Client: My target is a YgiT-type zinc finger domain-containing protein from Lentisphaerota. The site mixes hydrophobic side chains from strands and a helix with charged and polar groups. How can a nanobody cover the greasy surface while satisfying its polar neighbours?

Target sequence: MICDNCGKNRAFKRKMTHSYGKGKNLVLIENIPVIDCPDCGEQVLTSDTLKEIENIRKGGDKQLKQRFIPVAQFA

Starting nanobody: QVQLVESGGGLVQAGGSLRLSCAASGSDISTALMGWYRQAPGKQRELVAAIVFGIIKVYADSVKGRFTLSRDNAKNTVYLQMNSLKPEDTAVYYCNVYDNGDYWGQGTQVTVSS

Predicted complex (target, then binder):
């Protein structure tokens, strides 16, 4: 698909995982739909996807899935 | 306490360019949700562009290909490069940061004359 940043026709859709917060307040968001351009390196998501992410960040009463995640730390 | 200072607005003819700056203090913008919104008279405030997760960008459909969002972490500053400006881009532009709450700048006026 056409990249809106560089104009090349090599951008593609993929799913990504990102996190926000730290330590005990870390939240993972999986399967985020992202448009990725290999030519300029730009990563873009839609306004609707941003609204969903903001609802997750601001939804204090909403129950998120809980998972055990092993953590390795450098000193 | 987060403080945001916008600059770079002004009057420009259609087809011209402006670069907006938003300097932040009290928040590390490298990991924050940060962006630009705009509000024209009689209209609702709308998203223009944002950086999410420190790297992924969002653009409103009306500005794709014309506006570019960038960041300078050393200066704790986000920039909005606005090219090929149209009269419809006339609005007050607000910088926004979400970091344990929403923070807004005072706004900078952008006026595009035909």
């Amino acid at each position: 698909m056409i990249c809106d940043n560089c104009g090349k026709n090599r951008a593609f859709k993929r799913k990504m995982t990102h996190s926000y917060g730290k330590g005990k307040n870390l939240v993972l968001i999986e399967n985020i739909p992202v448009i990725d351009c290999p030519d300029c390196g730009e990563q873009v998501l839609t306004s609707d996807t941003l609204k969903e992410i903001e609802n997750i960040r601001k939804g204090g009463d909403k129950q998120l899935k809980q998972r055990f995640i092993p953590v390795a730390q450098f000193a | 306490q987060v403080q945001l200072v916008e600059s770079g607005g002004g009057l420009v003819q259609a087809g011209g360019s402006l670069r907006l700056s938003c300097a932040a203090s009290g928040s590390d913008i490298s990991t924050a949700l940060m962006g630009w919104y705009r509000q024209a008279p009689g209209k609702q405030r709308e998203l223009v562009a944002a950086i999410v997760f420190g790297i992924i960008k969002v653009y409103a459909d009306s500005v794709k290909g014309r506006f570019t969002l960038s960041r300078d972490n050393a200066k704790n500053t986000v920039y909005l490069q606005m090219n090929s400006l149209k009269p419809e881009d006339t609005a007050v532009y607000y910088c926004n940061v979400y970091d344990n709450g929403d923070y807004w700048g005072q706004g900078t006026q952008v006026t595009v004359s035909s």

Consultant: We can compare a ranked series of variants, each against the parent sequence, meaning the best design so far. All structures and changes in binding here are computed, with none measured. Numbering runs sequentially along each chain and follows no antibody scheme.

At the start, the binder's CDR2 supplies most of the contacts, lying against the target's strands and reaching its helix. CDR1 and CDR3 also meet that helix.

Client: What does F53L, in CDR2, do in the first round?

Consultant: The modelled interaction gets much weaker. Binder Phe53 rests against target His18, Ser19, Ile29, Ile32 and Ile53, spanning strands and helix. With leucine, the complex cannot be placed reliably. Leucine is still hydrophobic, so the ring's size or flat shape probably matters.

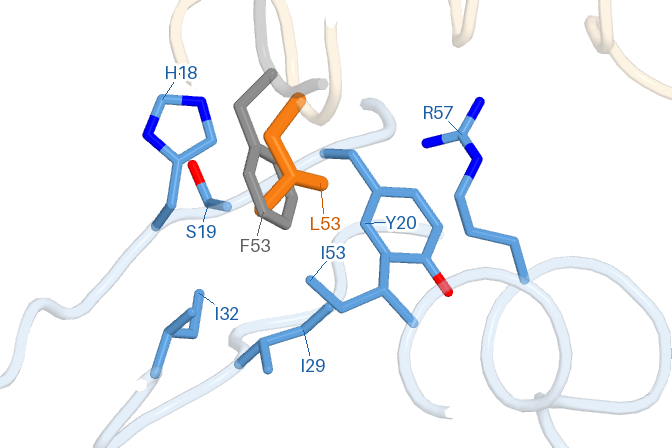
F53L near target His18, Ile29, Ile32 and Ile53, with the old side chain gray, the new one orange and target residues blue. The close-ups each come from a single predicted structure, whose polar contacts are dashed; some don't hold up in repeat predictions, and the text doesn't count them.

Client: And V58Y, further along CDR2?

Consultant: This strengthens the modelled interaction and becomes the parent sequence. Binder Val58 touches target Leu45, Thr46, Ser47 and Leu50. Tyrosine keeps the last three, while binder Leu47 and Val52 both lose contact with target Leu50. A broad ring may cover the start of the helix better, but the contacts alone do not explain the gain.

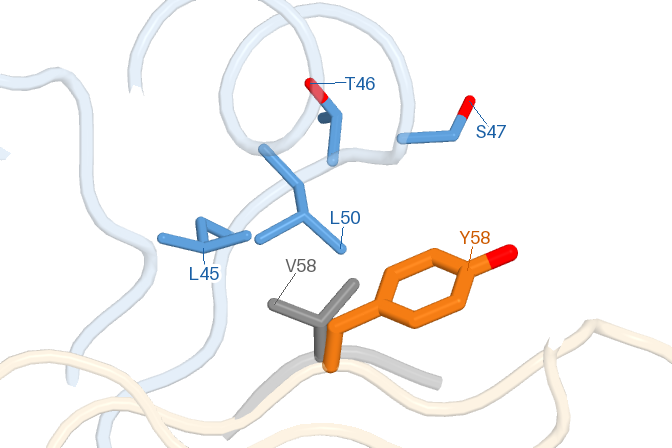
V58Y beside target Leu45, Thr46, Ser47 and Leu50.

Client: What about two CDR2 replacements together, F53H+K57V?

Consultant: The pair makes the modelled interaction far weaker, leaving no dependable structure. In the parent sequence, binder Lys57 forms a salt bridge with target Glu42, and its backbone hydrogen-bonds to the backbones of target Gln43 and Leu45. Valine removes the charge, while histidine puts a polar ring where Phe53 meets the target's isoleucines. Either or both could be responsible.

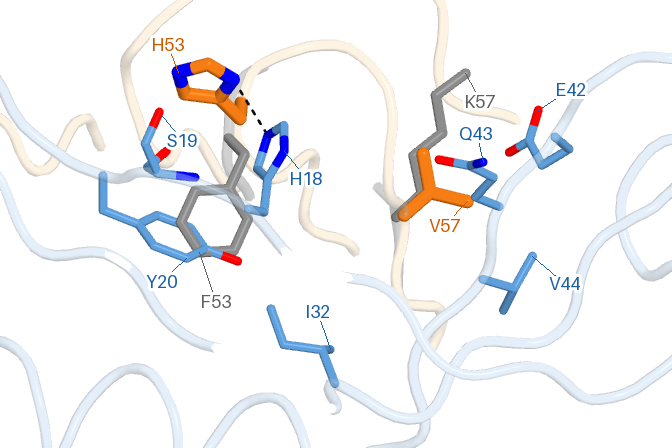
F53H+K57V with target His18, Tyr20, Ile32, Glu42 and Gln43.

Client: How does T31Q+F53Q fare?

Consultant: A much weaker modelled interaction results. Binder Thr31, in CDR1, has a backbone hydrogen bond to target Arg57, but the variant's arrangement is too uncertain to say whether that survives. Trading the binder's Phe53 ring for a flexible amide is a plausible cause, though this round cannot separate the replacements.

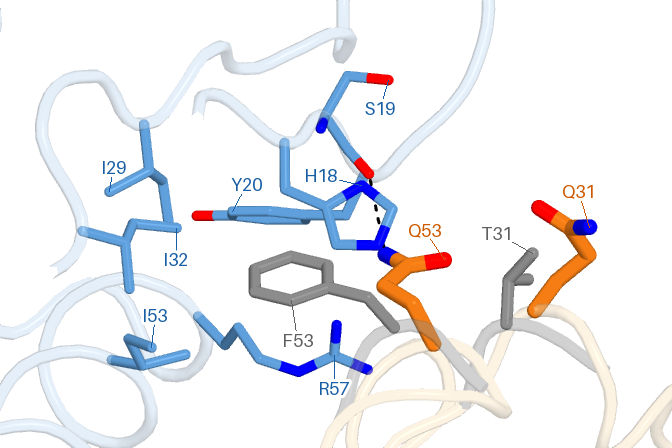
T31Q+F53Q with target His18, Tyr20, Ile53 and Arg57.

Client: What happens with F53Y?

Consultant: The modelled interaction weakens sharply, and no trustworthy placement emerges. Tyrosine keeps the ring and adds only a hydroxyl, so being aromatic is not sufficient. I infer that the space among target Ile29, Ile32 and Ile53 offers that hydroxyl too little room or no hydrogen-bond partner.

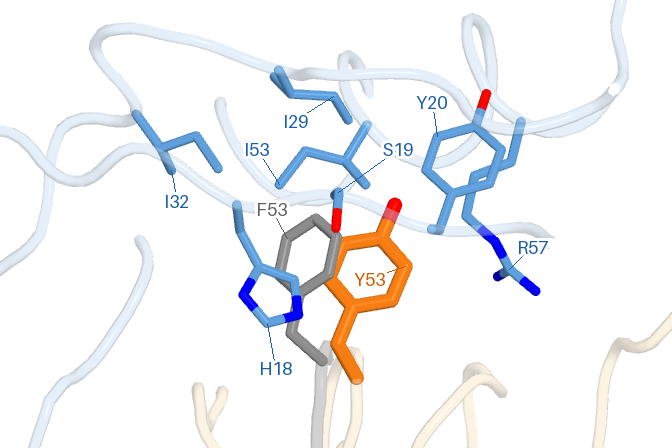
F53Y among target His18, Ile29, Ile32 and Ile53.

Client: And F53Q+K57M?

Consultant: Again the modelled interaction is far weaker, with no reliable contacts to inspect. Methionine resembles the long stem of binder Lys57 but cannot form its salt bridge with target Glu42, and glutamine gives up the hydrophobic ring of binder Phe53. Their shares of the loss are unknown.

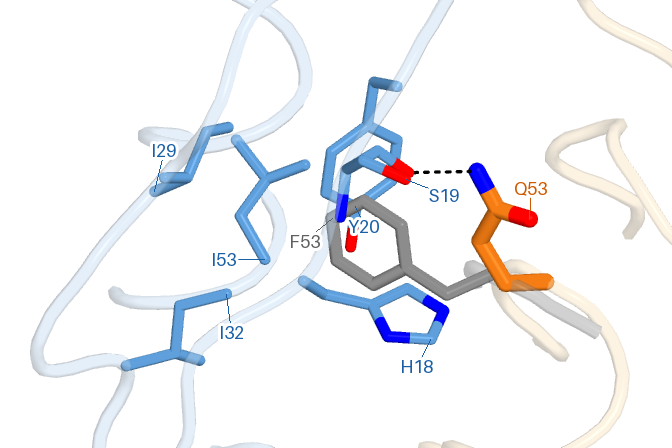
The F53Q replacement near target His18, Ser19, Ile32 and Ile53.

Client: What comes of T31D+D102E, in CDR1 and CDR3?

Consultant: The modelled interaction gets stronger, and both replacements join V58Y in the parent sequence. Binder Asp31 keeps the backbone hydrogen bond to target Arg57, and adds contact with target Tyr20 and a hydrogen bond to the backbone of target Gly21. Binder Glu102 makes the same salt bridge to target Lys58 as the aspartate it replaces, and binder Ala50 now meets target Leu50. The visible change is greater at position 31, but the credit belongs to the pair.

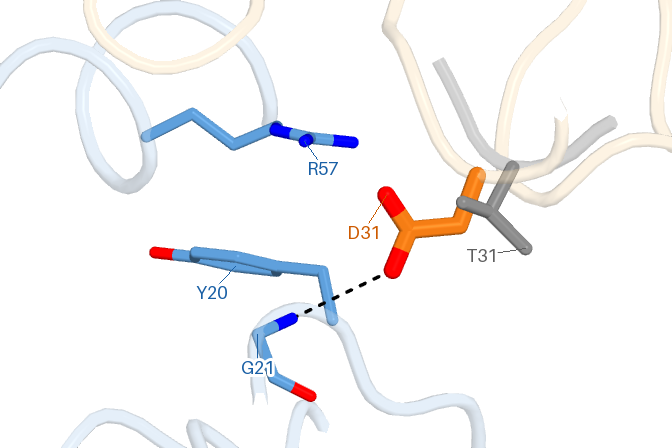
The T31D replacement beside target Tyr20, Gly21 and Arg57.

Client: Back in CDR2, what does I56H do?

Consultant: It weakens the modelled interaction. Binder Ile56 lies across the target's strands, against His18, Val34, Gln43, Val44 and Leu45. Histidine exchanges target Val44 for Met16 and hydrogen-bonds to Gln43. Elsewhere, binder Tyr59 gains a hydrogen bond to target Glu42 and binder Val52 gains packing, while binder Phe53 loses target Ser19. The cost of burying a polar ring on this largely hydrophobic patch may outweigh the new bonds.

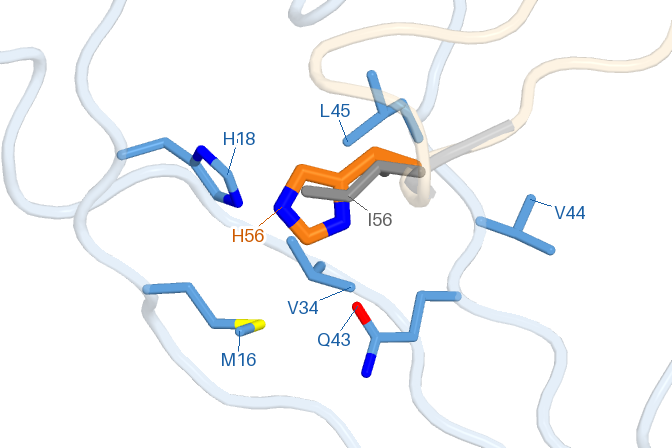
I56H against target Met16, His18, Val34, Gln43 and Leu45.

Client: And its neighbour, with I55V?

Consultant: The modelled interaction is about the same, so the parent sequence keeps isoleucine. Either side chain only grazes target His18 and Gln43, which probably leaves little to lose by trimming one carbon.

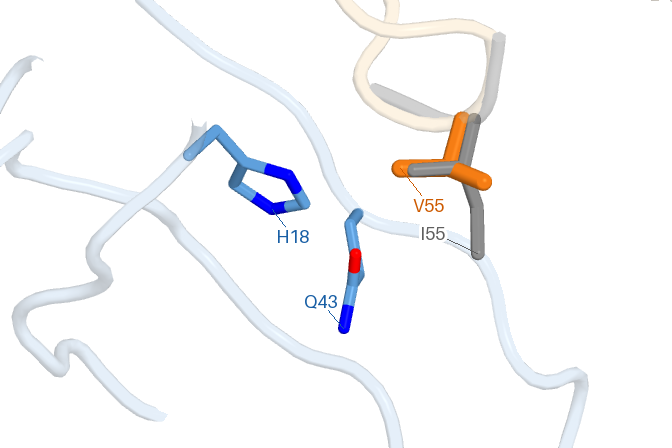
I55V near target His18 and Gln43.

Client: What about K57Q alone?

Consultant: That leaves the modelled interaction much weaker and the binder without a credible position. Glutamine could in principle make the same backbone hydrogen bonds as binder Lys57, but it has no charge to pair with target Glu42. This single replacement shows that the lysine side chain matters to the prediction, most likely through its salt bridge.

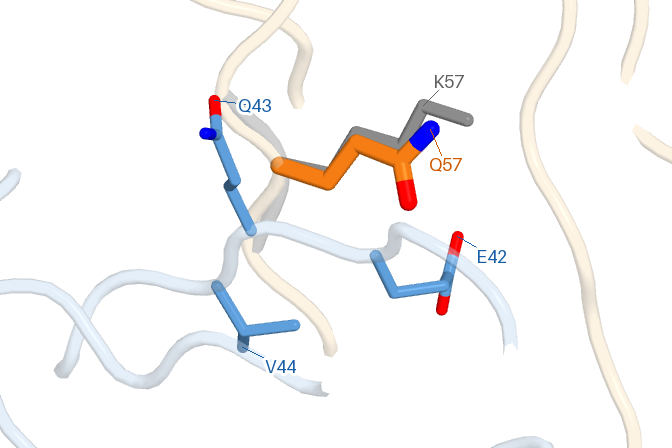
K57Q beside target Glu42, Gln43 and Val44.

Client: How does Y58L compare?

Consultant: The modelled interaction becomes far weaker. Binder Tyr58 covers target Thr46, Ser47 and Leu50, whereas the leucine variant yields no convincing complex. Since the smaller valine supports an interface here, size alone cannot explain it. Leucine's shape may fit poorly, or it may favor the extended backbone beside binder Lys57 less than valine and tyrosine do.

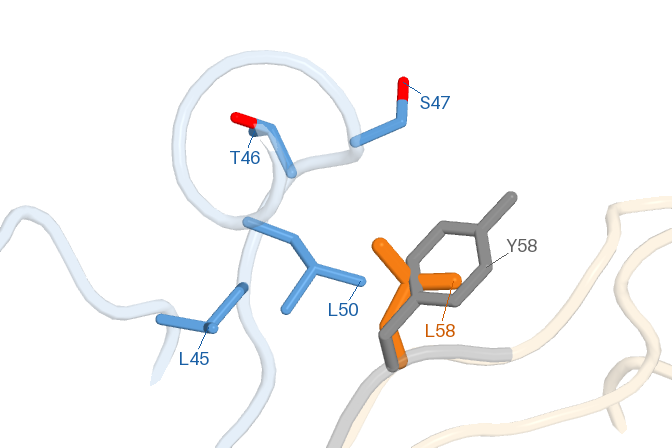
Y58L with target Leu45, Thr46, Ser47 and Leu50.

Client: What does the round with F53N give?

Consultant: A weaker modelled interaction, though the loss is smaller than for the other variants at this position. Binder Asn53 gives up the ring's packing but hydrogen-bonds to target Arg57 and the backbone of target Ser19. Binder Ile56 also trades target Val44 for Met16. The short amide appears to recover something from polar groups bordering the patch, without matching phenylalanine.

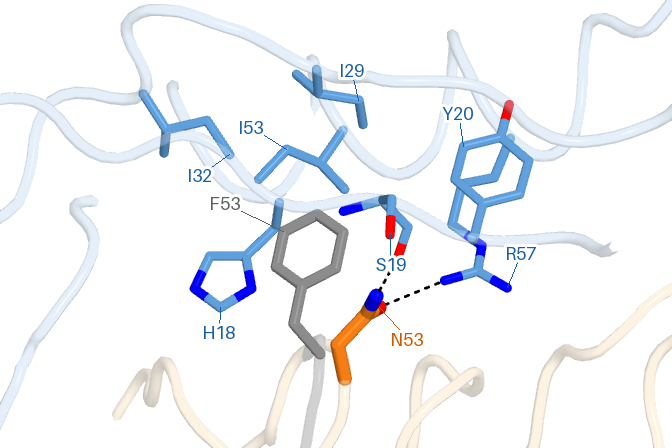
F53N near target Ser19, Ile29, Ile32, Ile53 and Arg57.

Client: And I56F?

Consultant: Here the modelled interaction gets much stronger, and I56F enters the parent sequence. Binder Phe56 retains target His18, Val34 and Leu45, leaves Gln43 and Val44, and reaches Met16 and Ile32. Binder Val52 now touches target Leu45, binder Ile55 settles against target His18, and binder Tyr59 hydrogen-bonds to target Glu42. In exchange, binder Asp31 loses target Tyr20, and binder Phe53 loses target Ser19 and Ile32.

Histidine at this position also reaches target Met16 and brings the same Tyr59 bond, yet fares worse than isoleucine. That points to the large nonpolar ring as the likely advantage.

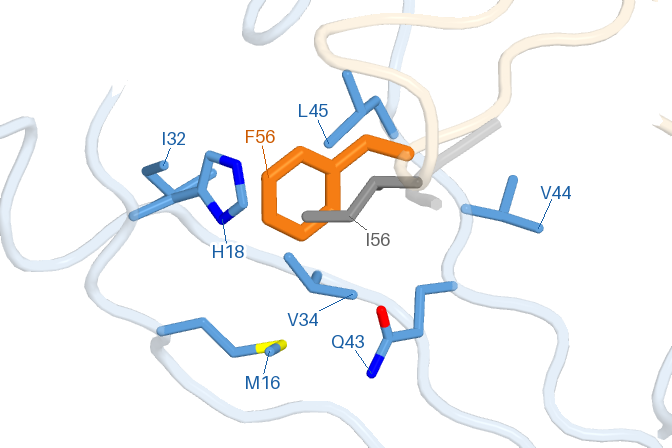
I56F against target Met16, His18, Ile32, Val34 and Leu45.

Client: What does I29L do in the binder's CDR1?

Consultant: It leaves the modelled interaction essentially unchanged and is not carried forward. Neither side chain holds a consistent contact with the target, which fits a neutral result. Binder Phe53 picks up target Arg57, with no evident benefit.

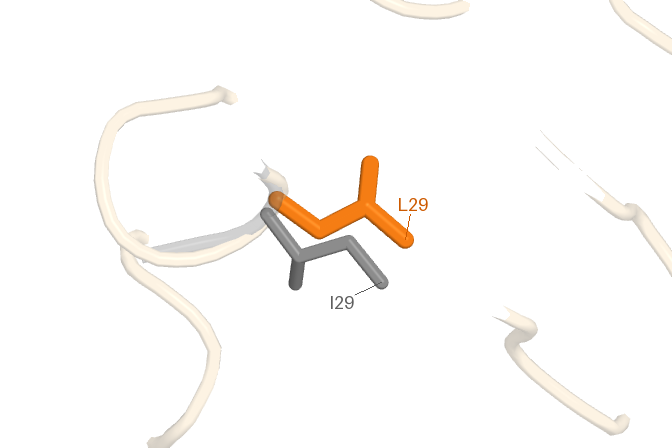
I29L on the binder, with no target residue close enough to be drawn.

Client: What about L33W+D99S, in CDR1 and CDR3?

Consultant: Together they weaken the modelled interaction. Binder Leu33 leans on target Glu54 and Arg57, and binder Asp99 forms a salt bridge with that arginine. Tryptophan instead meets target Leu50 and Glu54, while serine only brushes Arg57. Binder Asp31 loses its hydrogen bonds to target Gly21 and Arg57, and binder Ala50 loses target Leu50. New contacts from binder Tyr59 to target Asp4 and Asn5 do not compensate. Loosening the hold on the arginine is a likely cause, whether through added bulk, lost charge or both.

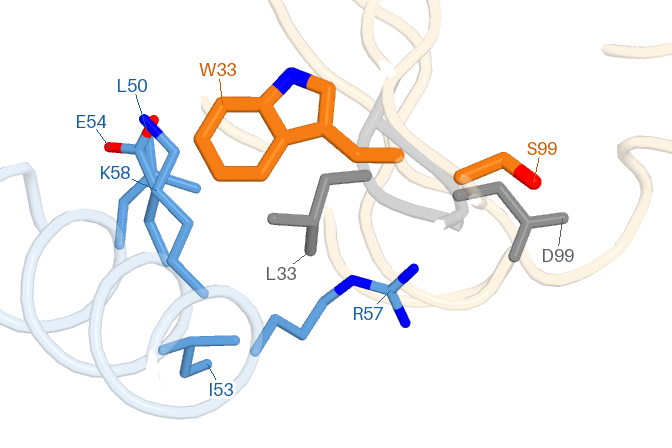
L33W+D99S beside target Leu50, Glu54, Arg57 and Lys58.

Client: How does V52W, in CDR2, turn out?

Consultant: The modelled interaction is much weaker. Binder Val52 touches target Leu45, whereas tryptophan reaches target Tyr20, Ile29, Ile32 and Ile53, largely the surface that binder Phe53 already uses. Binder Asp31 again loses its hydrogen bonds, and binder Ala50 its contact with target Leu50. The bulky ring probably shifts the binder, gaining local contacts at the expense of the wider fit.

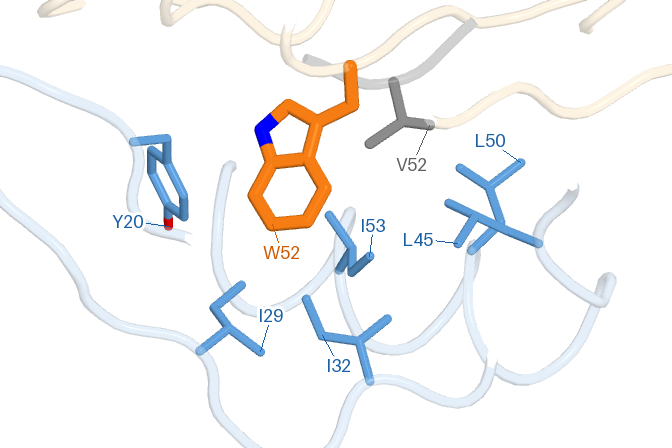
V52W among target Tyr20, Ile29, Ile32, Leu45 and Ile53.

Client: And N100D, in CDR3?

Consultant: The modelled interaction holds roughly steady, and the parent sequence stays. Binder Asn100 skims target Arg57, and aspartate makes no lasting contact, although binder Asp99 gains a backbone hydrogen bond to that arginine. A nearby opposite charge seems to offer little unless it is positioned to pair.

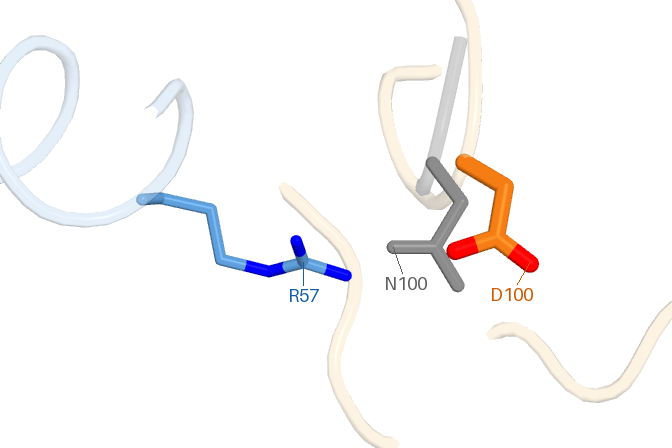
N100D near target Arg57.

Client: Which variant ranks highest overall?

Consultant: The one carrying T31D+I56F+V58Y+D102E. Its modelled interaction is much stronger than the starting nanobody's, and its interface is predicted with confidence.

Final sequence: QVQLVESGGGLVQAGGSLRLSCAASGSDISDALMGWYRQAPGKQRELVAAIVFGIFKYYADSVKGRFTLSRDNAKNTVYLQMNSLKPEDTAVYYCNVYDNGEYWGQGTQVTVSS

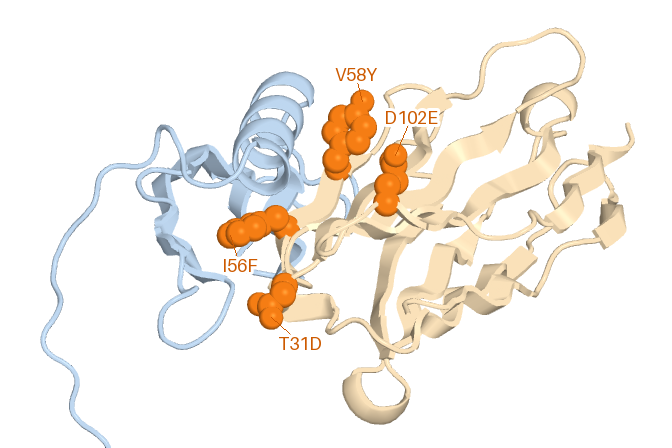
The whole final complex, with the target pale blue, the binder pale orange and side chains that differ from the start as orange spheres.

Client: So what does this target want from a binder?

Consultant: The predictions favor an interface carried by CDR2. Binder Phe53 spans the target's strands and helix, Phe56 covers the hydrophobic face of the strands, and Tyr58 lies over the start of the helix. Binder Lys57 pairs with a target strand through its backbone and with target Glu42 through its positive charge.

Around that core, they favor binder Asp31, Leu33 and Asp99 gathered about target Arg57. Binder Asp31 and Glu102 are supported only as a pair, and the Glu102 salt bridge is not among the final contacts. Conservative replacements at binder positions 29, 55 and 100 make little difference.

On the binder, the predictions argue against replacing Phe53, even with tyrosine, and against a neutral side chain at 57, histidine at 56, leucine at 58, tryptophan at 52 and L33W+D99S. Extra contacts alone are a poor guide: the favored side chains suit the shape and polarity of their patch while preserving the surrounding hydrogen bonds.